User: The target is the Death on curing protein, or Doc toxin, from Methylovulum miyakonense, possibly just one domain of it. The binder is a nanobody.

Target sequence: MVNKIYLAQIYFTDLSAYKIRPILVIKELDNDCICLQLTSQYRDNRIKLTNDDLIDGILKTDSLIIVPKNFTLHKTVLKRYIGEIKREKAVDIYKNFCKEIGCNK

Starting nanobody: QVQLQESGGGLVQPGGSLRLSCAASGSISSILAVGWYRQAPGKQREQVATIFRNGNLYYADSVKGRFTISRDNAKNTVYLQMNSLKPEDTAVYYCNAFLSYSGDEEDDSWGQGTQVTVSS

Computed backbone of the complex, before any changes:
């Protein structure tokens, strides 16, 4: 699951509805995974992701990865595999994530 | 709109083979991926194999090395060759054409499903 992009069902906290969101899995746990969200909204310090960054699959449009915001999701809410990022892109994302959360402390 | 017609399901002995077909019609130029999902009784529907518009392939771990997805662009048809079938492969197989996603839902089309039964 690691370095793979899925469409996930993300429920509101009151469980009244859900939204479909593209997410990148960065860590696999027993029944869960730790994920980063993709977005189409540009901001200066977000990490760009394009189809040239994939080894597999397809993005509908150029995307951005939000760091350090992350989610722990149950594996059953990952509904559709849509791609896998290249190793060099994953290293770039992990370096930025670790920088933002202070992994060397 | 995209319409999908599946065929090729049936009853087969363990170790046997089947080939599923999914013929697409309508607005097929907008399709990003075509794939096969399956649902066994009491289980969630799972993605089995997908061929993306750019030619990239996806396989679930449970079918790698046994199933092969392919496309015939002249016929607008996607095939799933299923070899070395096991009782665990018994399910209804659905063709899915993925067009896009936005907001709260995916934009896709589903076939009616075709039953695959591997006798034990």
């Amino acid at each position: 699951m690691v370095n793979k992009i899925y469409l996930a069902q993300i429920y509101f906290t009151d469980l009244s509805a859900y939204k479909i969101r593209p997410i990148l899995v960065i860590k696999e746990l027993d029944n869960d995974c730790i994920c980063l969200q993709l977005t189409s909204q540009y901001r200066d310090n977000r990490i760009k992701l394009t189809n040239d960054d994939l080894i597999d699959g397809i993005l509908k449009t150029d995307s951005l990865i939000i760091v350090p915001k992350n989610f722990t999701l149950h594996k059953t809410v990952l509904k559709r595999y849509i791609g896998e990022i290249k190793r060099e892109k994953a290293v770039d994302i992990y370096k930025n994530f670790c920088k933002e959360i202070g992994c060397n402390k | 709109q995209v319409q999908l017609q599946e065929s090729g399901g049936g009853l087969v002995q363990p170790g046997g083979s089947l080939r599923l077909s999914c013929a697409a019609s309508g607005s097929i130029s907008s399709i990003l991926a075509v794939g096969w999902y399956r649902q066994a009784p009491g289980k969630q529907r799972e993605q089995v194999a997908t061929i993306f518009r750019n030619g990239n392939l996806y396989y679930a771990d449970s079918v790698k090395g046994r199933f092969t997805i392919s496309r015939d662009n002249a016929k607008n048809t996607v095939y799933l060759q299923m070899n070395s079938l096991k009782p665990e492969d018994t399910a209804v197989y659905y063709c899915n054409a993925f067009l896009s996603y936005s907001g709260d839902e995916e934009d896709d089309s589903w076939g009616q499903g075709t039953q695959v039964t591997v006798s034990s």

What is the site like?

Reply: It combines the target's strand residues Leu7, Tyr18 to Pro22 and Arg80 to Ile82 with a loop from Ile55 to Lys60, offering hydrophobic side chains, exposed backbone and positive charges. Numbering is sequential along each chain, not by an antibody scheme. All structures and shifts in binding here are computed, not measured.

User: Is binding lower or higher with serine in place of Leu99 and asparagine in place of Asp104, both in the binder's CDR3?

Reply: Higher, by prediction, so this mutant becomes the reference, the best design so far and the base for further changes. Asp104 only grazes the target's Tyr18, Lys19 and Ile20, whereas Asn104 rests against Tyr18. Position 99 has no lasting contact in either form, but either change could be responsible.

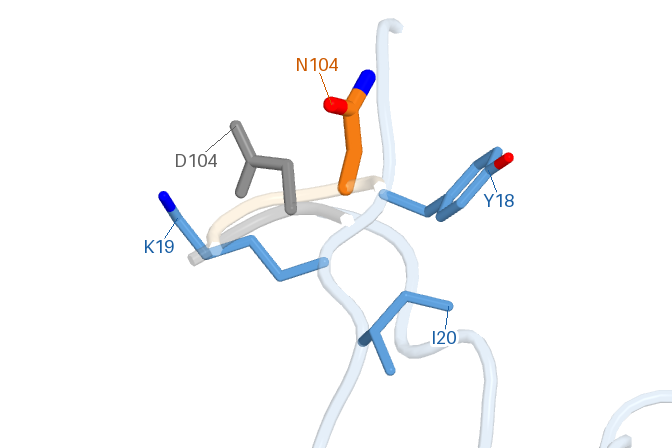
Asparagine in place of Asp104 near target Tyr18, Lys19 and Ile20, with the old side chain gray, the new one orange and target residues blue. Each close-up shows one of several predicted models, with close polar atoms joined by dashes; the description keeps to bonds found in a majority of the models.

User: Does the nanobody bind better with phenylalanine in place of Asn54 in CDR2 and valine in place of Tyr101 in CDR3?

Reply: No, it is predicted to bind far worse. In the reference, Asn54 hydrogen-bonds to the backbone of target Gly57 and touches Ile58, while Tyr101 lies against target Leu7, Ile20 and Pro22. The mutant cannot be placed reliably, so blaming the loss of those contacts is an inference.

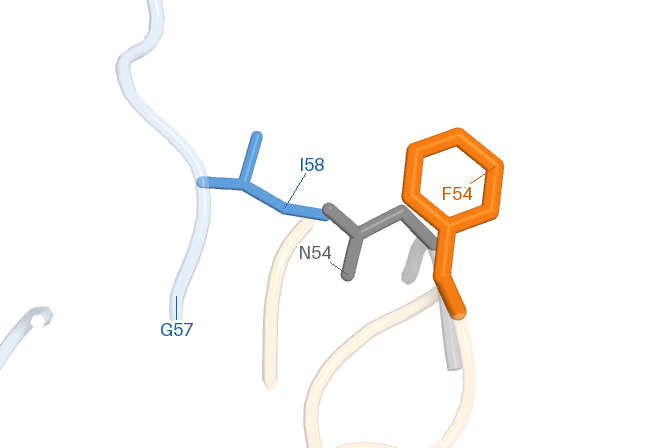
Phenylalanine in place of Asn54, beside target Gly57 and Ile58.

User: Should I prioritize phenylalanine in place of Tyr101 with arginine in place of Gly103?

Reply: No, predicted binding falls. Position 101 loses its hydrophobic contacts, and position 103 its backbone hydrogen bond with target Ile20. The binder's Ser100 also leaves target Lys60. CDR3 may need the tyrosine hydroxyl, the flexibility of glycine, or both.

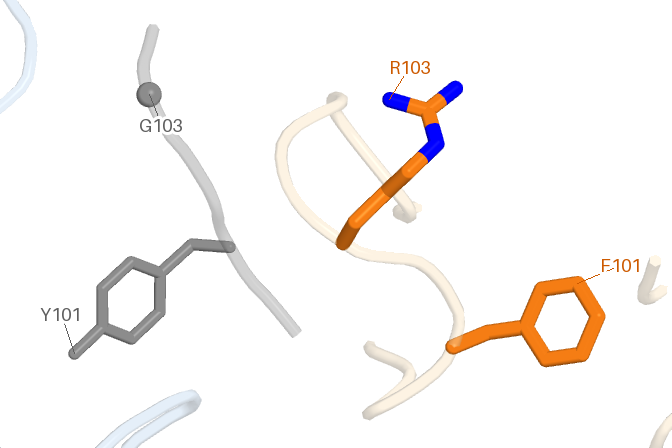
Phenylalanine in place of Tyr101 and arginine in place of Gly103, with the old binder laid onto the new pose.

User: Is binding lower or higher with aspartate in place of Phe98 in CDR3?

Reply: Much higher in the prediction, making this the new reference. Phe98 lies against target Leu7 and Arg80, while Asp98 forms a salt bridge with Arg80, suggesting that a complementary charge suits this spot better than a ring. The binder's Tyr37 also settles against Arg80, its Arg53 meets target Ile58, and its Ser100 backbone bonds to target Lys60. Some contacts go, including the hydrogen bond from binder Asn96 to Arg80.

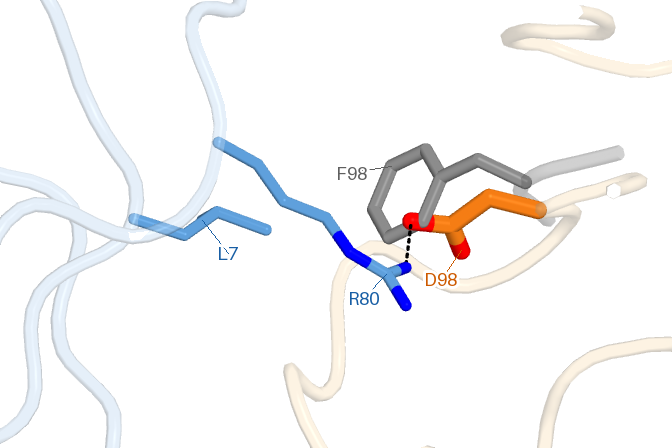
Aspartate in place of Phe98, beside target Leu7 and Arg80.

User: Do valine in place of Asp98 and histidine in place of Tyr101 improve binding?

Reply: No, modelled binding is far worse. Val98 touches target Lys60 but cannot keep the salt bridge to Arg80. In this reference, Tyr101 nestles among target Leu7, Ile58, Leu59 and Ile82 and hydrogen-bonds to the Ile58 backbone, whereas His101 makes no stable contact. Either loss could matter.

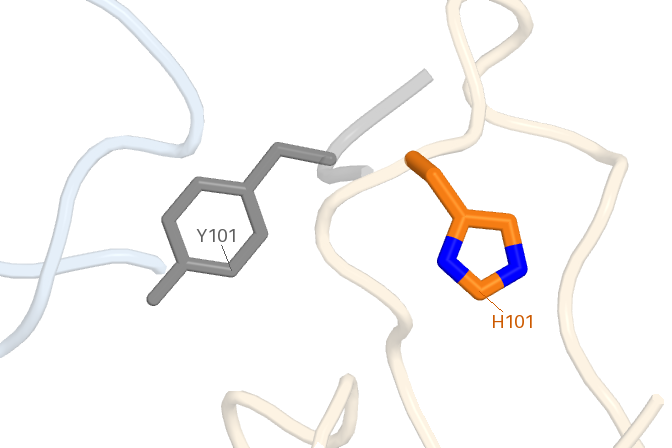
Histidine in place of Tyr101, with the old binder laid onto the new pose.

User: Should I prioritize a mutant with proline in place of Asn56, threonine in place of Ser100, methionine in place of Tyr101 and glutamate in place of Asp108?

Reply: No, expected binding falls sharply. Glu108 keeps the salt bridge to target Arg80. The other new residues still touch the target, but hydrogen bonds vanish from binder positions 56, 100 and 101 to target Gly57, Lys60 and Ile58, respectively. Packing alone may be a poor substitute.

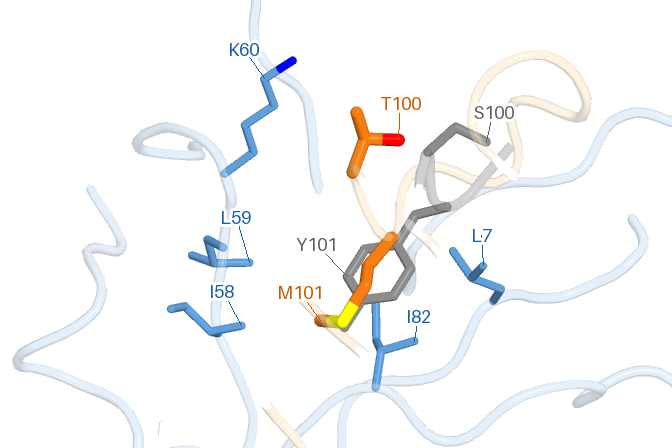
Methionine in place of Tyr101 and threonine in place of Ser100, with target Leu7, Ile58, Leu59, Lys60 and Ile82.

User: Which way does binding go with lysine in place of Asn56, glutamate in place of Asn96, tryptophan in place of Ser100 and phenylalanine in place of Asn104?

Reply: Far lower, by prediction, with no dependable model of the complex. Asn96 and Asn104 only brush the target in the reference, while Asn56 and Ser100 hydrogen-bond to target Gly57 and Lys60. Disturbing those bonds is a possible cause, but no change is isolated.

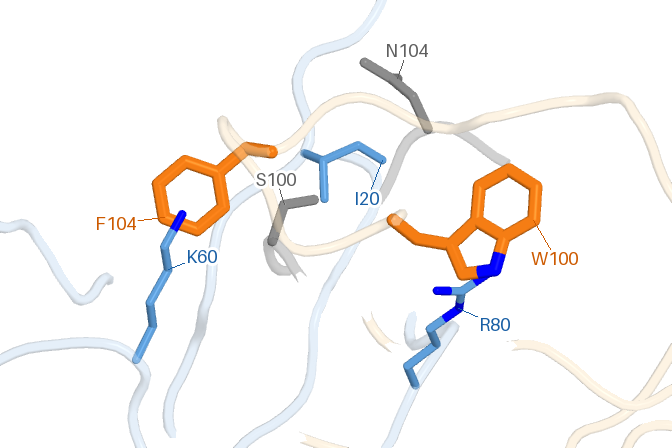
Phenylalanine in place of Asn104 and tryptophan in place of Ser100, laid onto the reference pose near target Ile20, Lys60 and Arg80.

User: Does it bind better with phenylalanine in place of Ile31, methionine in place of Asp98, aspartate in place of Ser100 and arginine in place of Gly103?

Reply: No, computed binding is much weaker. Asp100 trades a backbone hydrogen bond for a salt bridge with target Lys60, while Met98 gives up the bridge to target Arg80. Positions 31 and 103 make little or no contact either way. The new charge pair apparently cannot offset the losses.

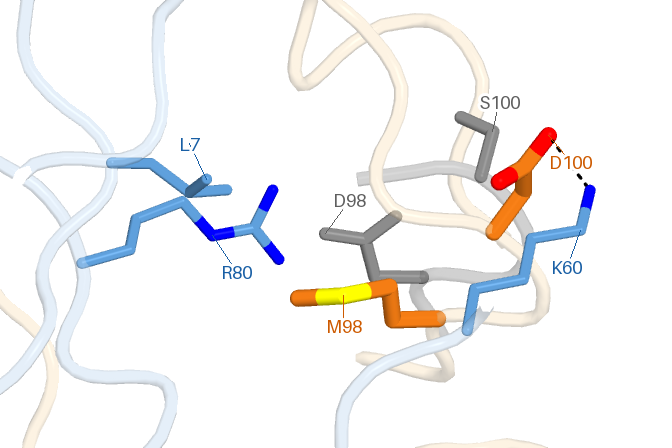
Methionine in place of Asp98 and aspartate in place of Ser100, with target Leu7, Lys60 and Arg80.

User: Is it worth prioritizing aspartate in place of each of Leu32, Phe52 and Asn54, plus tryptophan in place of Ser100?

Reply: No, predicted binding drops steeply, and the binder's placement becomes uncertain. In the reference, Leu32 in CDR1 leans on target Ile58 and Lys60, and Phe52 in CDR2 covers target Gly57, Ile58, Tyr81 and Ile82. Burying carboxylates on this largely hydrophobic surface is probably costly, though the tryptophan may contribute.

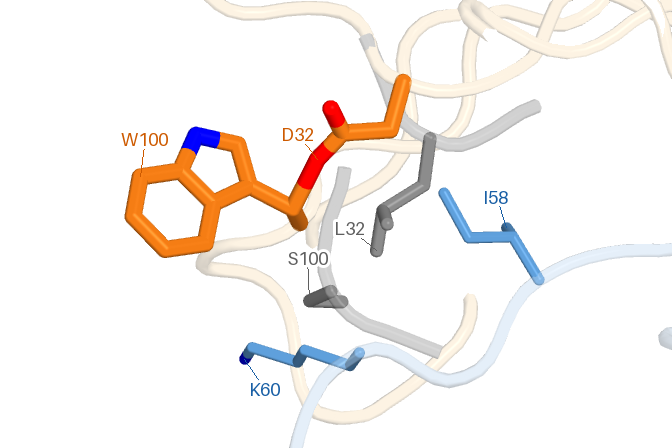
Tryptophan in place of Ser100 and aspartate in place of Leu32, laid onto the reference pose near target Ile58 and Lys60.

User: Is binding lower or higher with serine in place of Arg53 and tyrosine in place of Asn54?

Reply: Much lower, as modelled, and no convincing complex emerges. Both original residues touch target Ile58, and Asn54 bonds to the Gly57 backbone. Both mutants with a ring at 54 fare badly, hinting that a small polar residue fits better, although each carries another change.

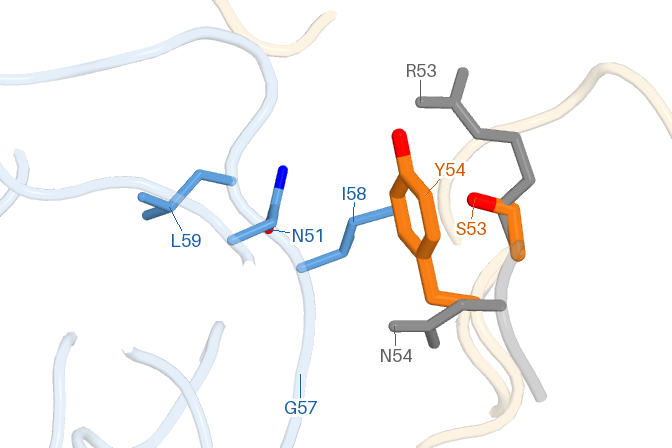
Tyrosine in place of Asn54 and serine in place of Arg53, laid onto the reference pose near target Asn51, Gly57, Ile58 and Leu59.

User: Quick question: does tyrosine in place of Ser100 improve binding?

Reply: No, predicted binding is far worse. Ser100 bonds to target Lys60 through its backbone, which tyrosine could also do in principle. The ring may unsettle CDR3 in this particular sequence, but without a trustworthy pose the contacts cannot say.

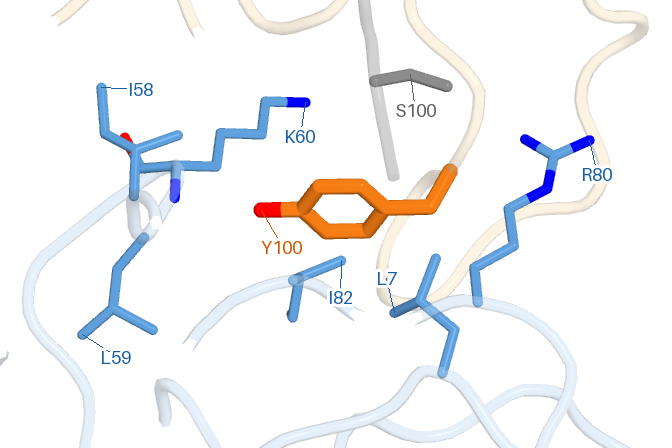
Tyrosine in place of Ser100, laid onto the reference pose among target Leu7, Ile58, Leu59, Lys60, Arg80 and Ile82.

User: Should I prioritize histidine in place of Asn56 in CDR2?

Reply: Yes, predicted binding rises, and this becomes the reference. His56 keeps asparagine's contact with target Asp56 and its hydrogen bond to the Gly57 backbone, and also lies against Gly57. The ring plausibly adds packing without sacrificing the polar bond.

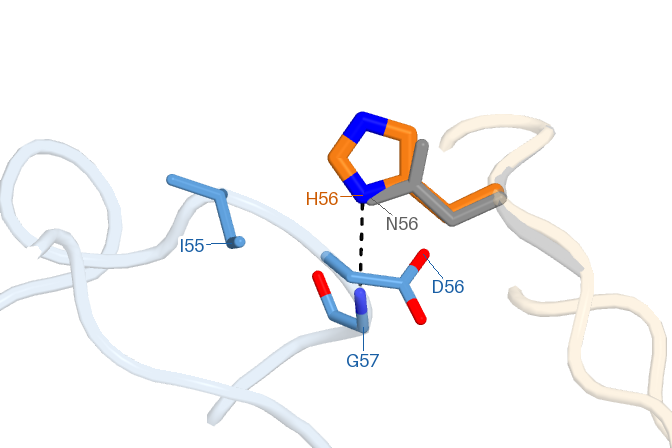
Histidine in place of Asn56, beside target Ile55, Asp56 and Gly57.

User: Is binding lower or higher with leucine in place of Phe52 and phenylalanine in place of Tyr101?

Reply: Far lower by prediction, with no reliable pose. Both original rings touch target Ile58 and Ile82. Leucine offers less surface, and phenylalanine lacks the hydroxyl that bonds to the Ile58 backbone, so either conservative change could be costly.

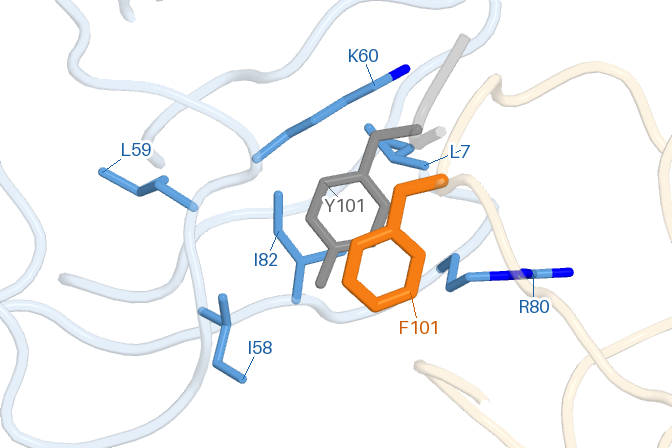
Phenylalanine in place of Tyr101, with target Leu7, Ile58, Leu59, Lys60, Arg80 and Ile82.

User: With His56 in the binder, does tyrosine in place of Ser100 help?

Reply: No, computed binding is again far worse. Tyr100 reaches target Leu7, but the backbone hydrogen bond to Lys60 is gone, apparently a poor trade in this setting.

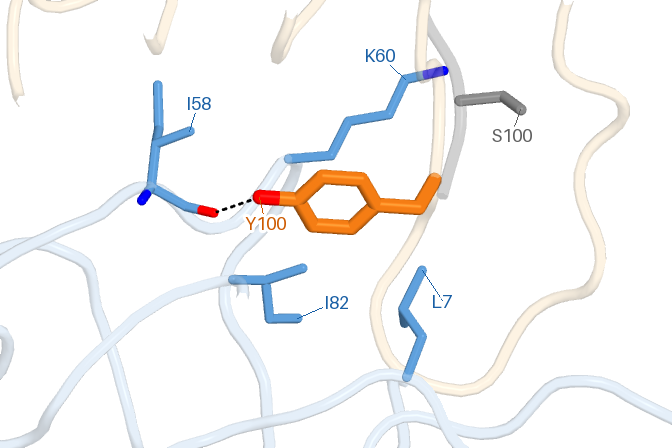
Tyrosine in place of Ser100, with target Leu7, Ile58, Lys60 and Ile82.

User: Should I prioritize aspartate in place of Tyr101?

Reply: No, expected binding falls a long way. Asp101 keeps neither the packing against target Leu7, Ile58, Leu59 and Ile82 nor the bond to the Ile58 backbone. Binder Ser100 also loses its bond to target Lys60, although binder Asp98 gains a salt bridge there. This lone change shows that Tyr101 matters, probably because a short, charged side chain cannot cover that hydrophobic patch.

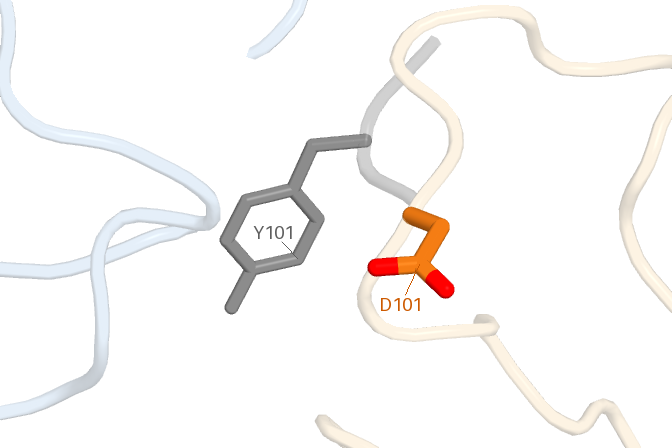
Aspartate in place of Tyr101, with the old binder laid onto the new pose.

User: Is binding lower or higher with phenylalanine in place of Ile31, leucine in place of Val34, tyrosine in place of Ser100 and aspartate in place of Glu106?

Reply: Higher, by prediction, and this becomes the reference. Tyr100 now sits among target Leu7, Ile58, Leu59, Lys60 and Ile82 and hydrogen-bonds to the Ile58 backbone, much as Tyr101 does in the previous reference. Its own backbone bonds to target Arg80. The binder's Tyr101 shifts toward target Ile20, and its Ser99 takes up a backbone bond to Lys60. Unlike Glu106, which has no stable contact, Asp106 touches Ile20 and forms a salt bridge with Arg80. A few contacts go, including binder Tyr37's hydrogen bond to Arg80.

Positions 31 and 34 in CDR1 make no lasting contact before or after. Since Tyr100 alone fares badly, one or more companion changes probably let CDR3 rearrange, but which is unresolved.

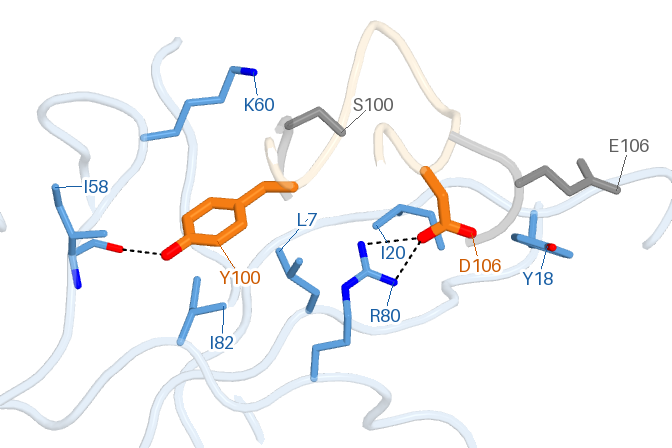
Tyrosine in place of Ser100 and aspartate in place of Glu106, with the old binder laid onto the new pose near target Leu7, Ile20, Ile58, Lys60 and Arg80.

User: Does asparagine in place of Asp106 make it bind better?

Reply: No, predicted binding stays about the same, so the reference keeps Asp106. Asn106 still touches target Ile20 but loses the salt bridge to Arg80, and binder Tyr100 loses its backbone bond to that arginine. The charge at 106 therefore seems dispensable.

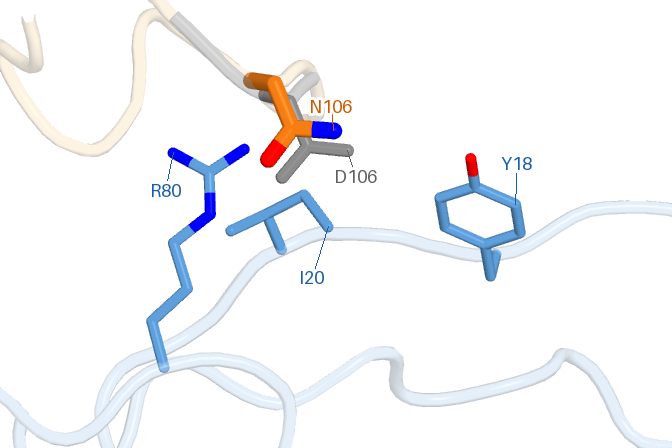
Asparagine in place of Asp106, beside target Tyr18, Ile20 and Arg80.

User: Which design is best overall?

Reply: The current reference, which carries Phe31, Leu34, His56, Asp98, Ser99, Tyr100, Asn104 and Asp106. It is predicted to bind far better than the start, with a confidently modelled interface.

Final nanobody: QVQLQESGGGLVQPGGSLRLSCAASGSISSFLALGWYRQAPGKQREQVATIFRNGHLYYADSVKGRFTISRDNAKNTVYLQMNSLKPEDTAVYYCNADSYYSGNEDDDSWGQGTQVTVSS

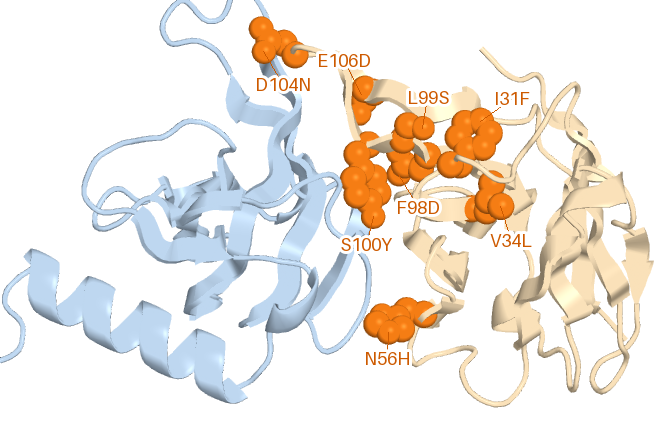
The whole final complex, with the target pale blue, the binder pale orange and side chains that differ from the start as orange spheres.

User: What does this target want from a binder?

Reply: The predictions favor acidic side chains around target Arg80, with the clearest case for binder Asp98. Asp108 also pairs with that arginine, while position 106 can be neutral.

They favor hydrophobic cover for target Leu7, Ile58, Tyr81 and Ile82, supplied by the binder's Leu32, Phe52, Tyr58 and Tyr101. Tyr100 joins them, but is favored only alongside its companion changes. Hydrogen bonds to the target's backbone complete the interface: binder Asn54 and His56 to Gly57, a CDR3 tyrosine to Ile58, Asn104 to Ile20, and framework Gln47 to Tyr81.

They argue against replacing Tyr101 or putting a large ring at 100 on its own. Less certainly, because those changes come in groups, they also disfavor aliphatic residues at 98, rings at 54 and acids at 32, 52 and 54.